Engineer: The target is an ABM domain-containing protein from Alphaproteobacteria: MTTGSKAEVHVVAVLKARPGKGAALLEALEAIIPAVRREDGCIRYELTVDRADADRAVMLEVWRDEAALGRHETAAPFVSLAACFDELLAEPVALLKLQHRM

The starting binder is a nanobody: EVQLVESGGGLVQPGGSLTLSCAASGSTSSIILMAWYRQAPGKKRELVAGINSEDEEFYMDSVKGRFTISRDNAKNSVYLQMNSLRAEDTAVYYCAAYTGGPYGALYWGQGTLVTVSS

Predicted starting complex, target first:
Amino acid sequence: MTTGSKAEVHVVAVLKARPGKGAALLEALEAIIPAVRREDGCIRYELTVDRADADRAVMLEVWRDEAALGRHETAAPFVSLAACFDELLAEPVALLKLQHRM
Amino acid sequence: EVQLVESGGGLVQPGGSLTLSCAASGSTSSIILMAWYRQAPGKKRELVAGINSEDEEFYMDSVKGRFTISRDNAKNSVYLQMNSLRAEDTAVYYCAAYTGGPYGALYWGQGTLVTVSS
């Protein structure tokens, strides 16, 4: 179901790996995907990679509401991933929380 | 900014107990999660336990039943009670605080060493 209710939160998160860390970043992201997809309120959690830049990963997410996203942000899968950010990321995660329109 | 100071590490025999403390200061009202991680020599830093602003706790399987996380809001502090310690629990333990949101950050303490050996 891709047509959201007005409560659904769409997220685009861009993660730029440090030079030489692209594969490690993708492995870390892939490792948590099954657990995140089982979280209550996770509608979509998809890993993509910029076709022009293999070091730029983009998470495409849909959460049932703000509460579900909030629980995800403090859940073990995400918290485990976040501990790797200093090592893996060239810059802070660029994150947009979006309201679906059409 | 959030500053975190850990304490309570030390040398303990197998089967023993330790309590780690982490005091938070600075912009603490924005913290949505406090957590303990550990890093053994030659290994990746790993999550151990966490407690969020609604007092919901979680534990990794390797420590369930032996470790307890708790929080004292009056002191802006988080504690890790470690019981039944094993040699494999030897690590530098780090307190972490996460502020969440699109501009959220993960803050780290400097770590406290726990050594479990006879």

What is the site like?

Analyst: It combines helical target residues, including Glu73, Thr74, Phe78, Val79 and Phe85, with strand residues such as Val11, Glu61 and Leu95, so acidic groups sit among hydrophobic ones. Numbering runs sequentially along each chain, with no antibody scheme. All structures and binding effects here are computed, not measured.

Engineer: Does Ile32 to Tyr, in the binder's CDR1 loop, weaken binding?

Analyst: Yes, it is predicted to. Neither the starting design nor this candidate settles into a reliable position on the target, so contacts cannot explain why the larger aromatic side chain fares worse. Ile32 stays.

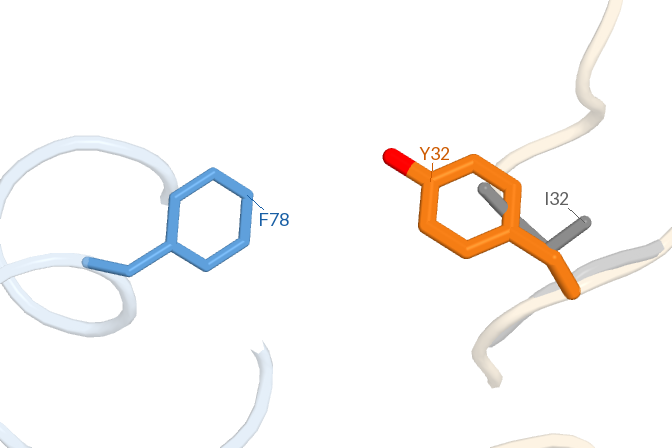
Ile32 to Tyr near target Phe78, with the old binder laid onto the new pose, the old side chain gray, the new one orange and target residues blue. Only one of the repeated predictions is pictured each time, with dashes for its possible hydrogen bonds; the text goes by what most predictions agree on, which may be fewer bonds.

Engineer: Is binding enhanced by Ile32 to Leu?

Analyst: No, predicted binding is diminished. Leucine keeps the size and hydrophobicity and only moves the branch point. The binder's placement is still uncertain, leaving the loss unexplained, and the starting design stands.

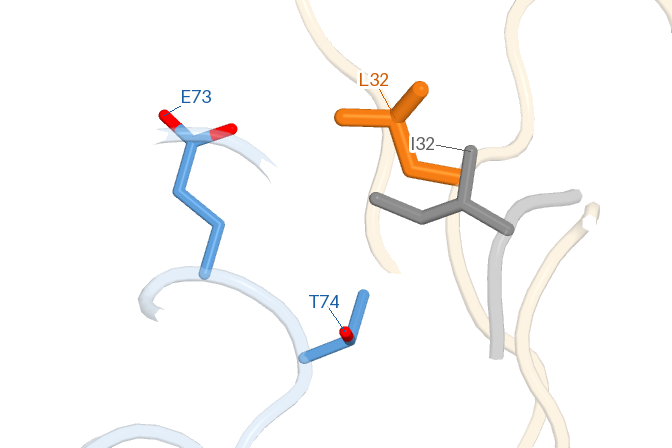
Ile32 to Leu, with target Glu73 and Thr74.

Engineer: Would Pro102 to Tyr, in CDR3, be considered an affinity-maturing substitution?

Analyst: Yes, it matures predicted affinity. The binder now has a credible pose, with Tyr102 resting against target Leu95 and Leu96. A broad aromatic ring plausibly suits these leucines, and removing proline may also free the loop's backbone. This becomes the best design so far.

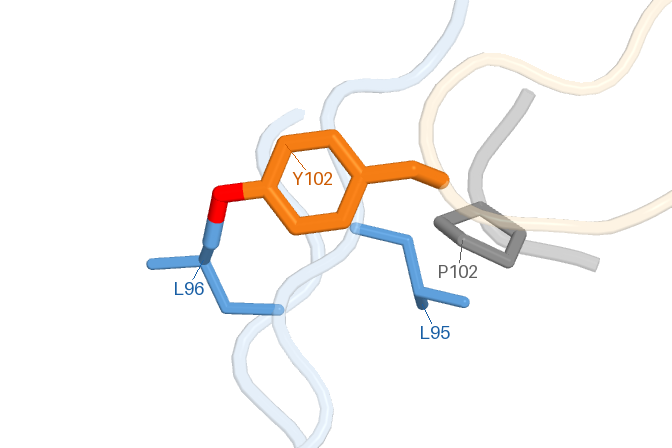
Pro102 to Tyr, with target Leu95 and Leu96.

Engineer: Does Phe58 to Thr, in CDR2, weaken binding?

Analyst: Yes, the predicted loss is large. Phe58 lies against target Ala76, and with threonine the binder no longer docks convincingly. A small polar side chain probably cannot replace the ring's hydrophobic surface.

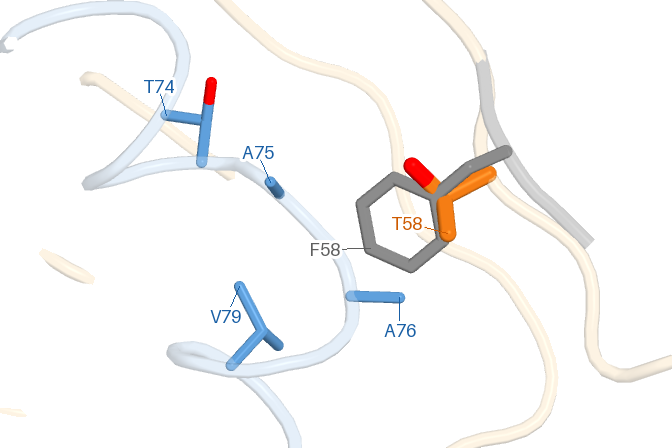
Phe58 to Thr, laid onto the earlier design's pose, with target Thr74, Ala75, Ala76 and Val79.

Engineer: Is binding enhanced by Phe58 to Tyr?

Analyst: No, computed binding is sharply diminished, and the pose again becomes uncertain. Keeping a ring is therefore not enough. The added hydroxyl may be crowded or poorly solvated near target Ala76. Both replacements add polarity, which suggests this position needs a nonpolar side chain. Phe58 stays.

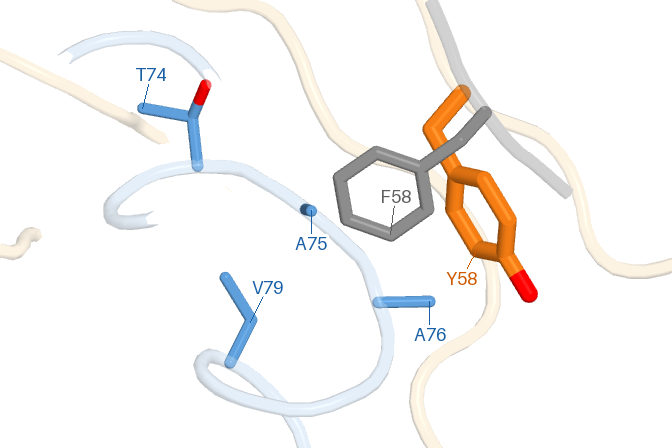
Phe58 to Tyr, with target Thr74, Ala75, Ala76 and Val79.

Engineer: Would Glu56 to Asp, in CDR2, mature affinity?

Analyst: No, predicted affinity stays flat. Glu56 only grazes target Arg71, and the shorter aspartate keeps the charge but has no lasting contact. That marginal touch apparently contributes little, and this candidate is set aside.

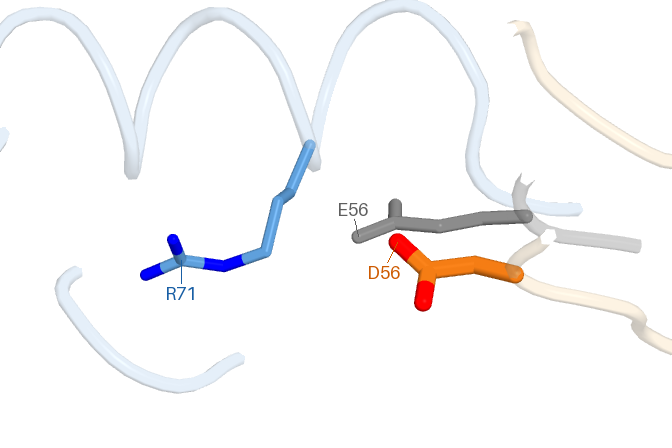
Glu56 to Asp, with target Arg71.

Engineer: Does Tyr98 to Leu, in CDR3, weaken binding?

Analyst: No, it is predicted to strengthen it. Tyr98 presses against target Phe78, whereas leucine just brushes Phe78 and Glu73. Lighter contact does not itself explain a gain, though a smaller side chain may let the loop seat better. Leu98 is carried forward.

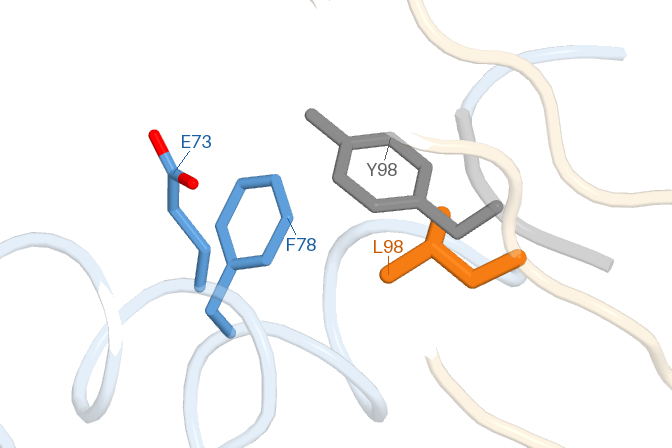
Tyr98 to Leu, with target Glu73 and Phe78.

Engineer: Is binding enhanced by pairing Glu56 to Asp with Ala105 to Leu, in CDR3?

Analyst: Yes, modelled binding is enhanced. Neither position holds a contact before or after, but binder Ile32 now meets target Glu73, and binder Tyr102 gains packing and a hydrogen bond with target Glu61. The effect looks indirect. Asp56 alone is neutral on an earlier design, but no candidate isolates Leu105, so the credit belongs to the pair. Both are kept.

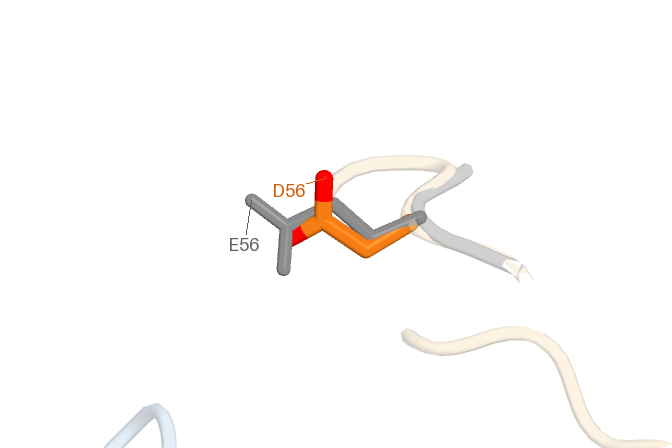
Glu56 to Asp, with no target residue close enough to draw.

Engineer: Would Ser53 to Asn, in CDR2, count as affinity-maturing?

Analyst: No, computed affinity is about level. Neither small polar side chain engages the target consistently, which probably explains the indifference. Ser53 stays.

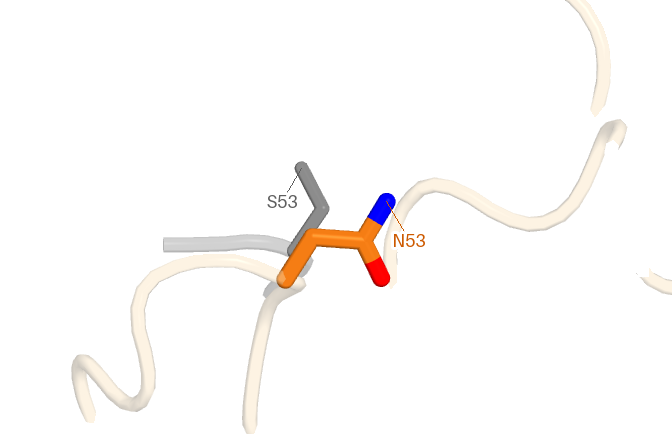
Ser53 to Asn, with no target residue close enough to draw.

Engineer: Does Gly101 to Glu, in CDR3, weaken binding?

Analyst: No, predicted binding strengthens. Glycine skims target Glu73, while glutamate has no stable partner. Elsewhere, binder Tyr103 gains contact with target Leu15 and a hydrogen bond to Glu61, and binder Leu105 reaches target Phe85. Target Glu73 loses its packing with binder Ile32 and its backbone hydrogen bond with binder Tyr102. Replacing flexible glycine may favor a different loop shape. Glu101 joins the best design so far.

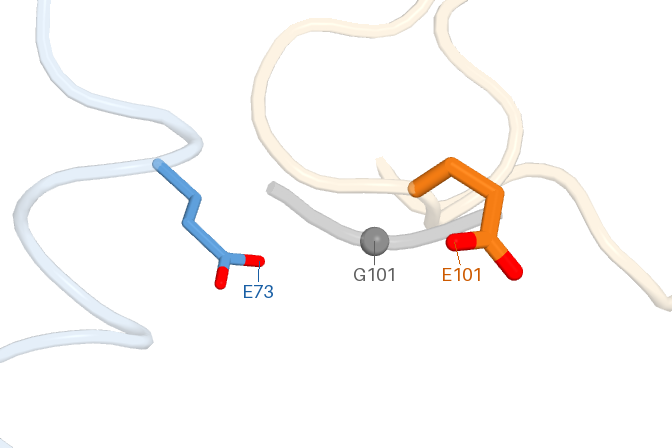
Gly101 to Glu, with target Glu73.

Engineer: Is binding enhanced by Leu33 to Asn, in CDR1?

Analyst: No, it is greatly diminished in the prediction. Leucine covers target Thr74 and Val79, but asparagine keeps only Thr74, and binder Leu105 also loses target Asp86. The two side chains are similar in size, so the likely problem is a polar amide where valine needs a hydrophobic partner. Leu33 stays.

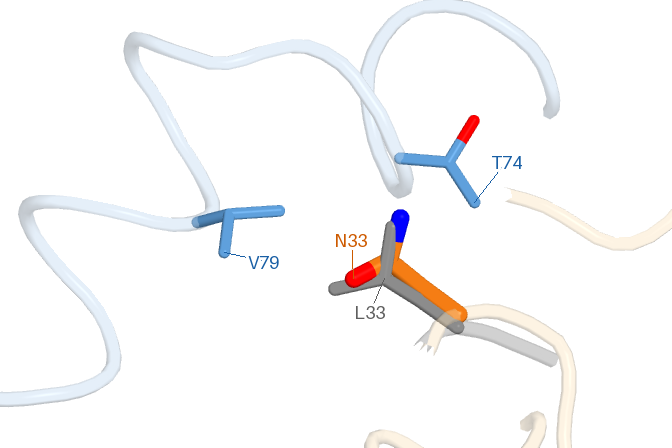
Leu33 to Asn, with target Thr74 and Val79.

Engineer: Would Tyr102 to Asp with Tyr103 to Pro mature affinity?

Analyst: No, the pair erodes predicted affinity. In the best design so far, Tyr102 nestles among target Val11, Glu61, Leu69, His72, Glu73, Phe78 and Leu95, hydrogen bonding to Glu61 and His72. Tyr103 contacts target Ala13, Leu15, Phe78, Phe85, Val93 and Leu95, and also hydrogen bonds to Glu61. Tyrosine suits such surroundings, offering a ring to hydrophobic residues and a hydroxyl to the acid.

Neither replacement holds on to the target. Binder Leu105 also loses target Phe85 and Asp86, and a new contact between binder Phe58 and target Ala75 evidently does not compensate. The candidate is dropped.

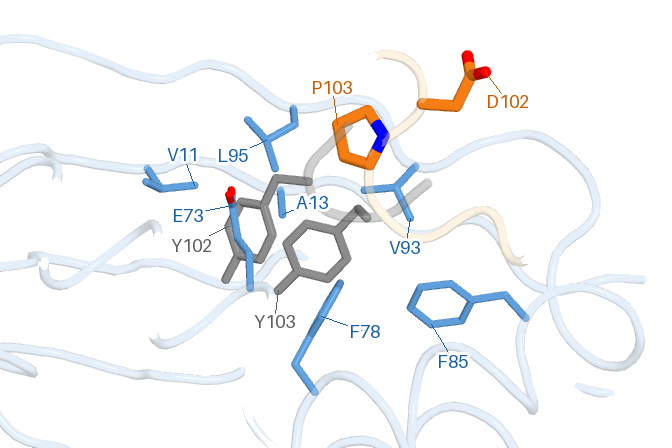
Tyr102 to Asp and Tyr103 to Pro, with target Val11, Ala13, Glu73, Phe78, Phe85, Val93 and Leu95.

Engineer: Does Tyr102 to Phe with Tyr103 to Lys weaken binding?

Analyst: Yes, it is expected to. Phe102, lacking the hydroxyl, loses the tyrosine's contacts and merely grazes target Pro92. Lys103 forms a salt bridge with target Glu61 and lies along Phe78, Val93 and Leu95. Again binder Phe58 gains target Ala75, while binder Leu105 loses target Phe85 and Asp86. The missing hydrogen bonds at 102 may matter, but this candidate cannot separate the substitutions. Neither is kept.

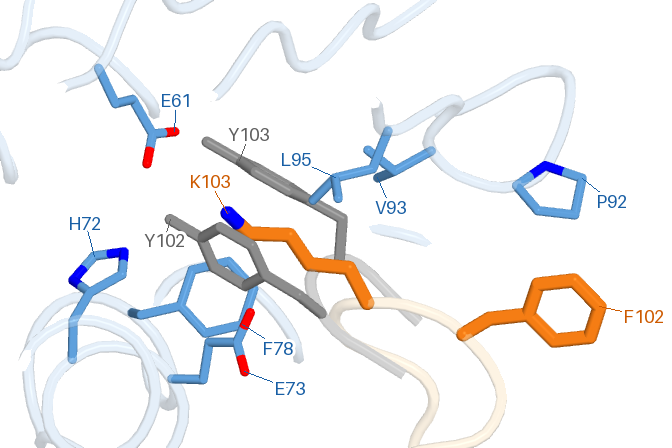
Tyr102 to Phe and Tyr103 to Lys, with target Glu61, His72, Glu73, Phe78, Pro92, Val93 and Leu95.

Engineer: Is binding enhanced by Leu33 to Trp?

Analyst: No, modelled binding is diminished. Tryptophan still touches target Thr74 and Val79, but the binder's framework Leu47 loses target Val79 and Ser80, and binder Phe58 loses Val79 too. The bulky ring may hold its neighbors off the helix. Together with the asparagine result, this suggests that both size and hydrophobicity matter. Leu33 remains.

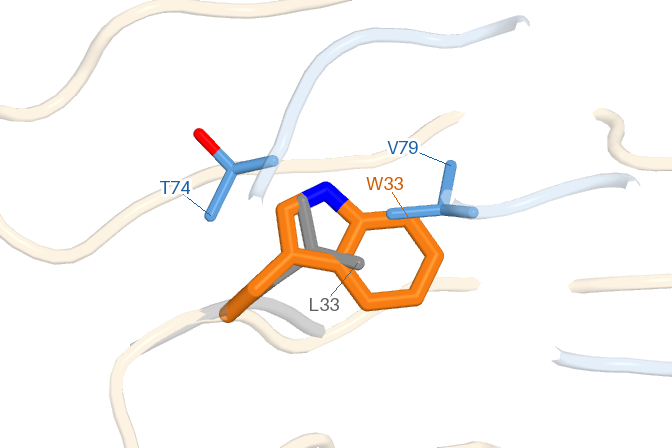
Leu33 to Trp, with target Thr74 and Val79.

Engineer: Would Leu98 to Arg with Leu105 to Pro be affinity-maturing?

Analyst: No, computed affinity erodes. Where Leu98 only brushes target Glu73, arginine hydrogen bonds to that residue's backbone and leans on target Phe78. Proline, however, gives up Leu105's contacts with target Phe85 and Asp86, and may distort the loop. Either substitution could be responsible, and both leucines stay.

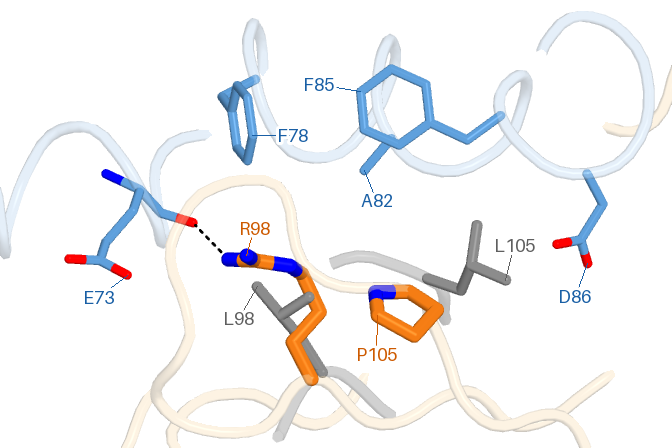
Leu98 to Arg and Leu105 to Pro, with target Glu73, Phe78, Ala82, Phe85 and Asp86.

Engineer: Does Asn52 to Thr, in CDR2, weaken binding?

Analyst: No, predicted binding looks unaffected. Both side chains sit against target Thr74, but only asparagine hydrogen bonds to it. That bond seems dispensable, perhaps because water can satisfy the same groups. Asn52 is retained.

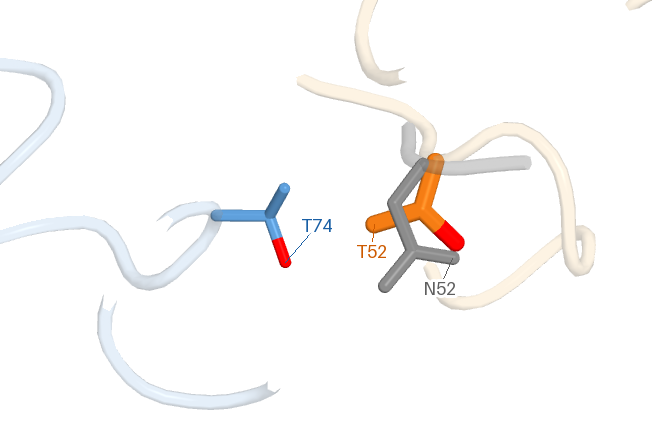
Asn52 to Thr, with target Thr74.

Engineer: Is binding enhanced by Tyr103 to Arg?

Analyst: No, it is essentially unaltered in the prediction. Arginine keeps contact with target Phe78, Val93 and Leu95, loses Ala13, Leu15 and Phe85, and forms salt bridges with Glu61 and Glu73. Binder Tyr102 gains target Pro92 but loses Val11 and Glu61, including that hydrogen bond. Charge pairing plausibly offsets the losses. Tyr103 stays.

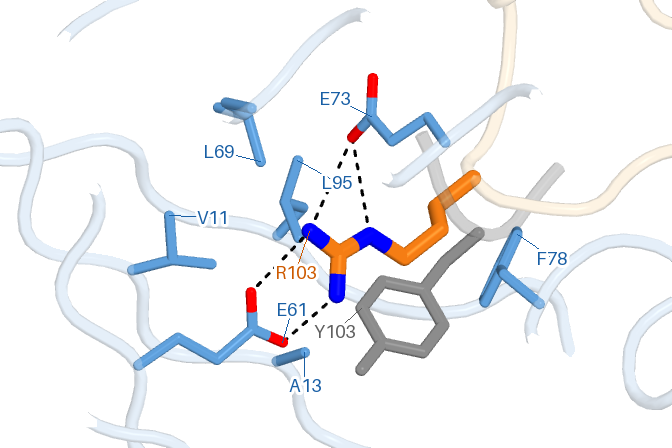
Tyr103 to Arg, with target Val11, Ala13, Glu61, Leu69, Glu73, Phe78 and Leu95.

Engineer: Which design is best overall?

Analyst: The one carrying Glu56 to Asp, Tyr98 to Leu, Gly101 to Glu, Pro102 to Tyr and Ala105 to Leu. Its predicted binding is far better than the starting design's, with a confidently modelled interface: EVQLVESGGGLVQPGGSLTLSCAASGSTSSIILMAWYRQAPGKKRELVAGINSEDDEFYMDSVKGRFTISRDNAKNSVYLQMNSLRAEDTAVYYCAALTGEYYGLLYWGQGTLVTVSS

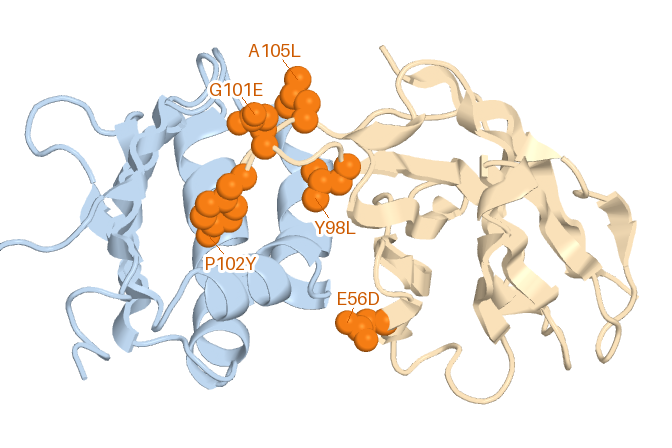
The final complex, with the target pale blue, the binder pale orange and side chains that differ from the start as orange spheres.

Engineer: What does this target want from a binder?

Analyst: The predictions favor a CDR3 that covers the hydrophobic surface around target Phe78 and Leu95 while giving target Glu61 a polar partner. Tyrosines at binder positions 102 and 103 do both, and arginine is comparable at 103. Leu98 and Glu101 appear to help that loop indirectly.

Along the target's helical surface, they favor a medium-sized hydrophobic residue at binder position 33 and phenylalanine at 58, both against target Val79. Binder Leu105 meets target Phe85 and Asp86, while binder Tyr37, Leu47, Leu106 and Trp108 add contacts whose importance is untested. Binder positions 52, 53 and 56 tolerate conservative substitutions.

The predictions argue against asparagine or tryptophan at 33, hydroxyl-bearing replacements at 58, and removing both CDR3 tyrosines at 102 and 103 together.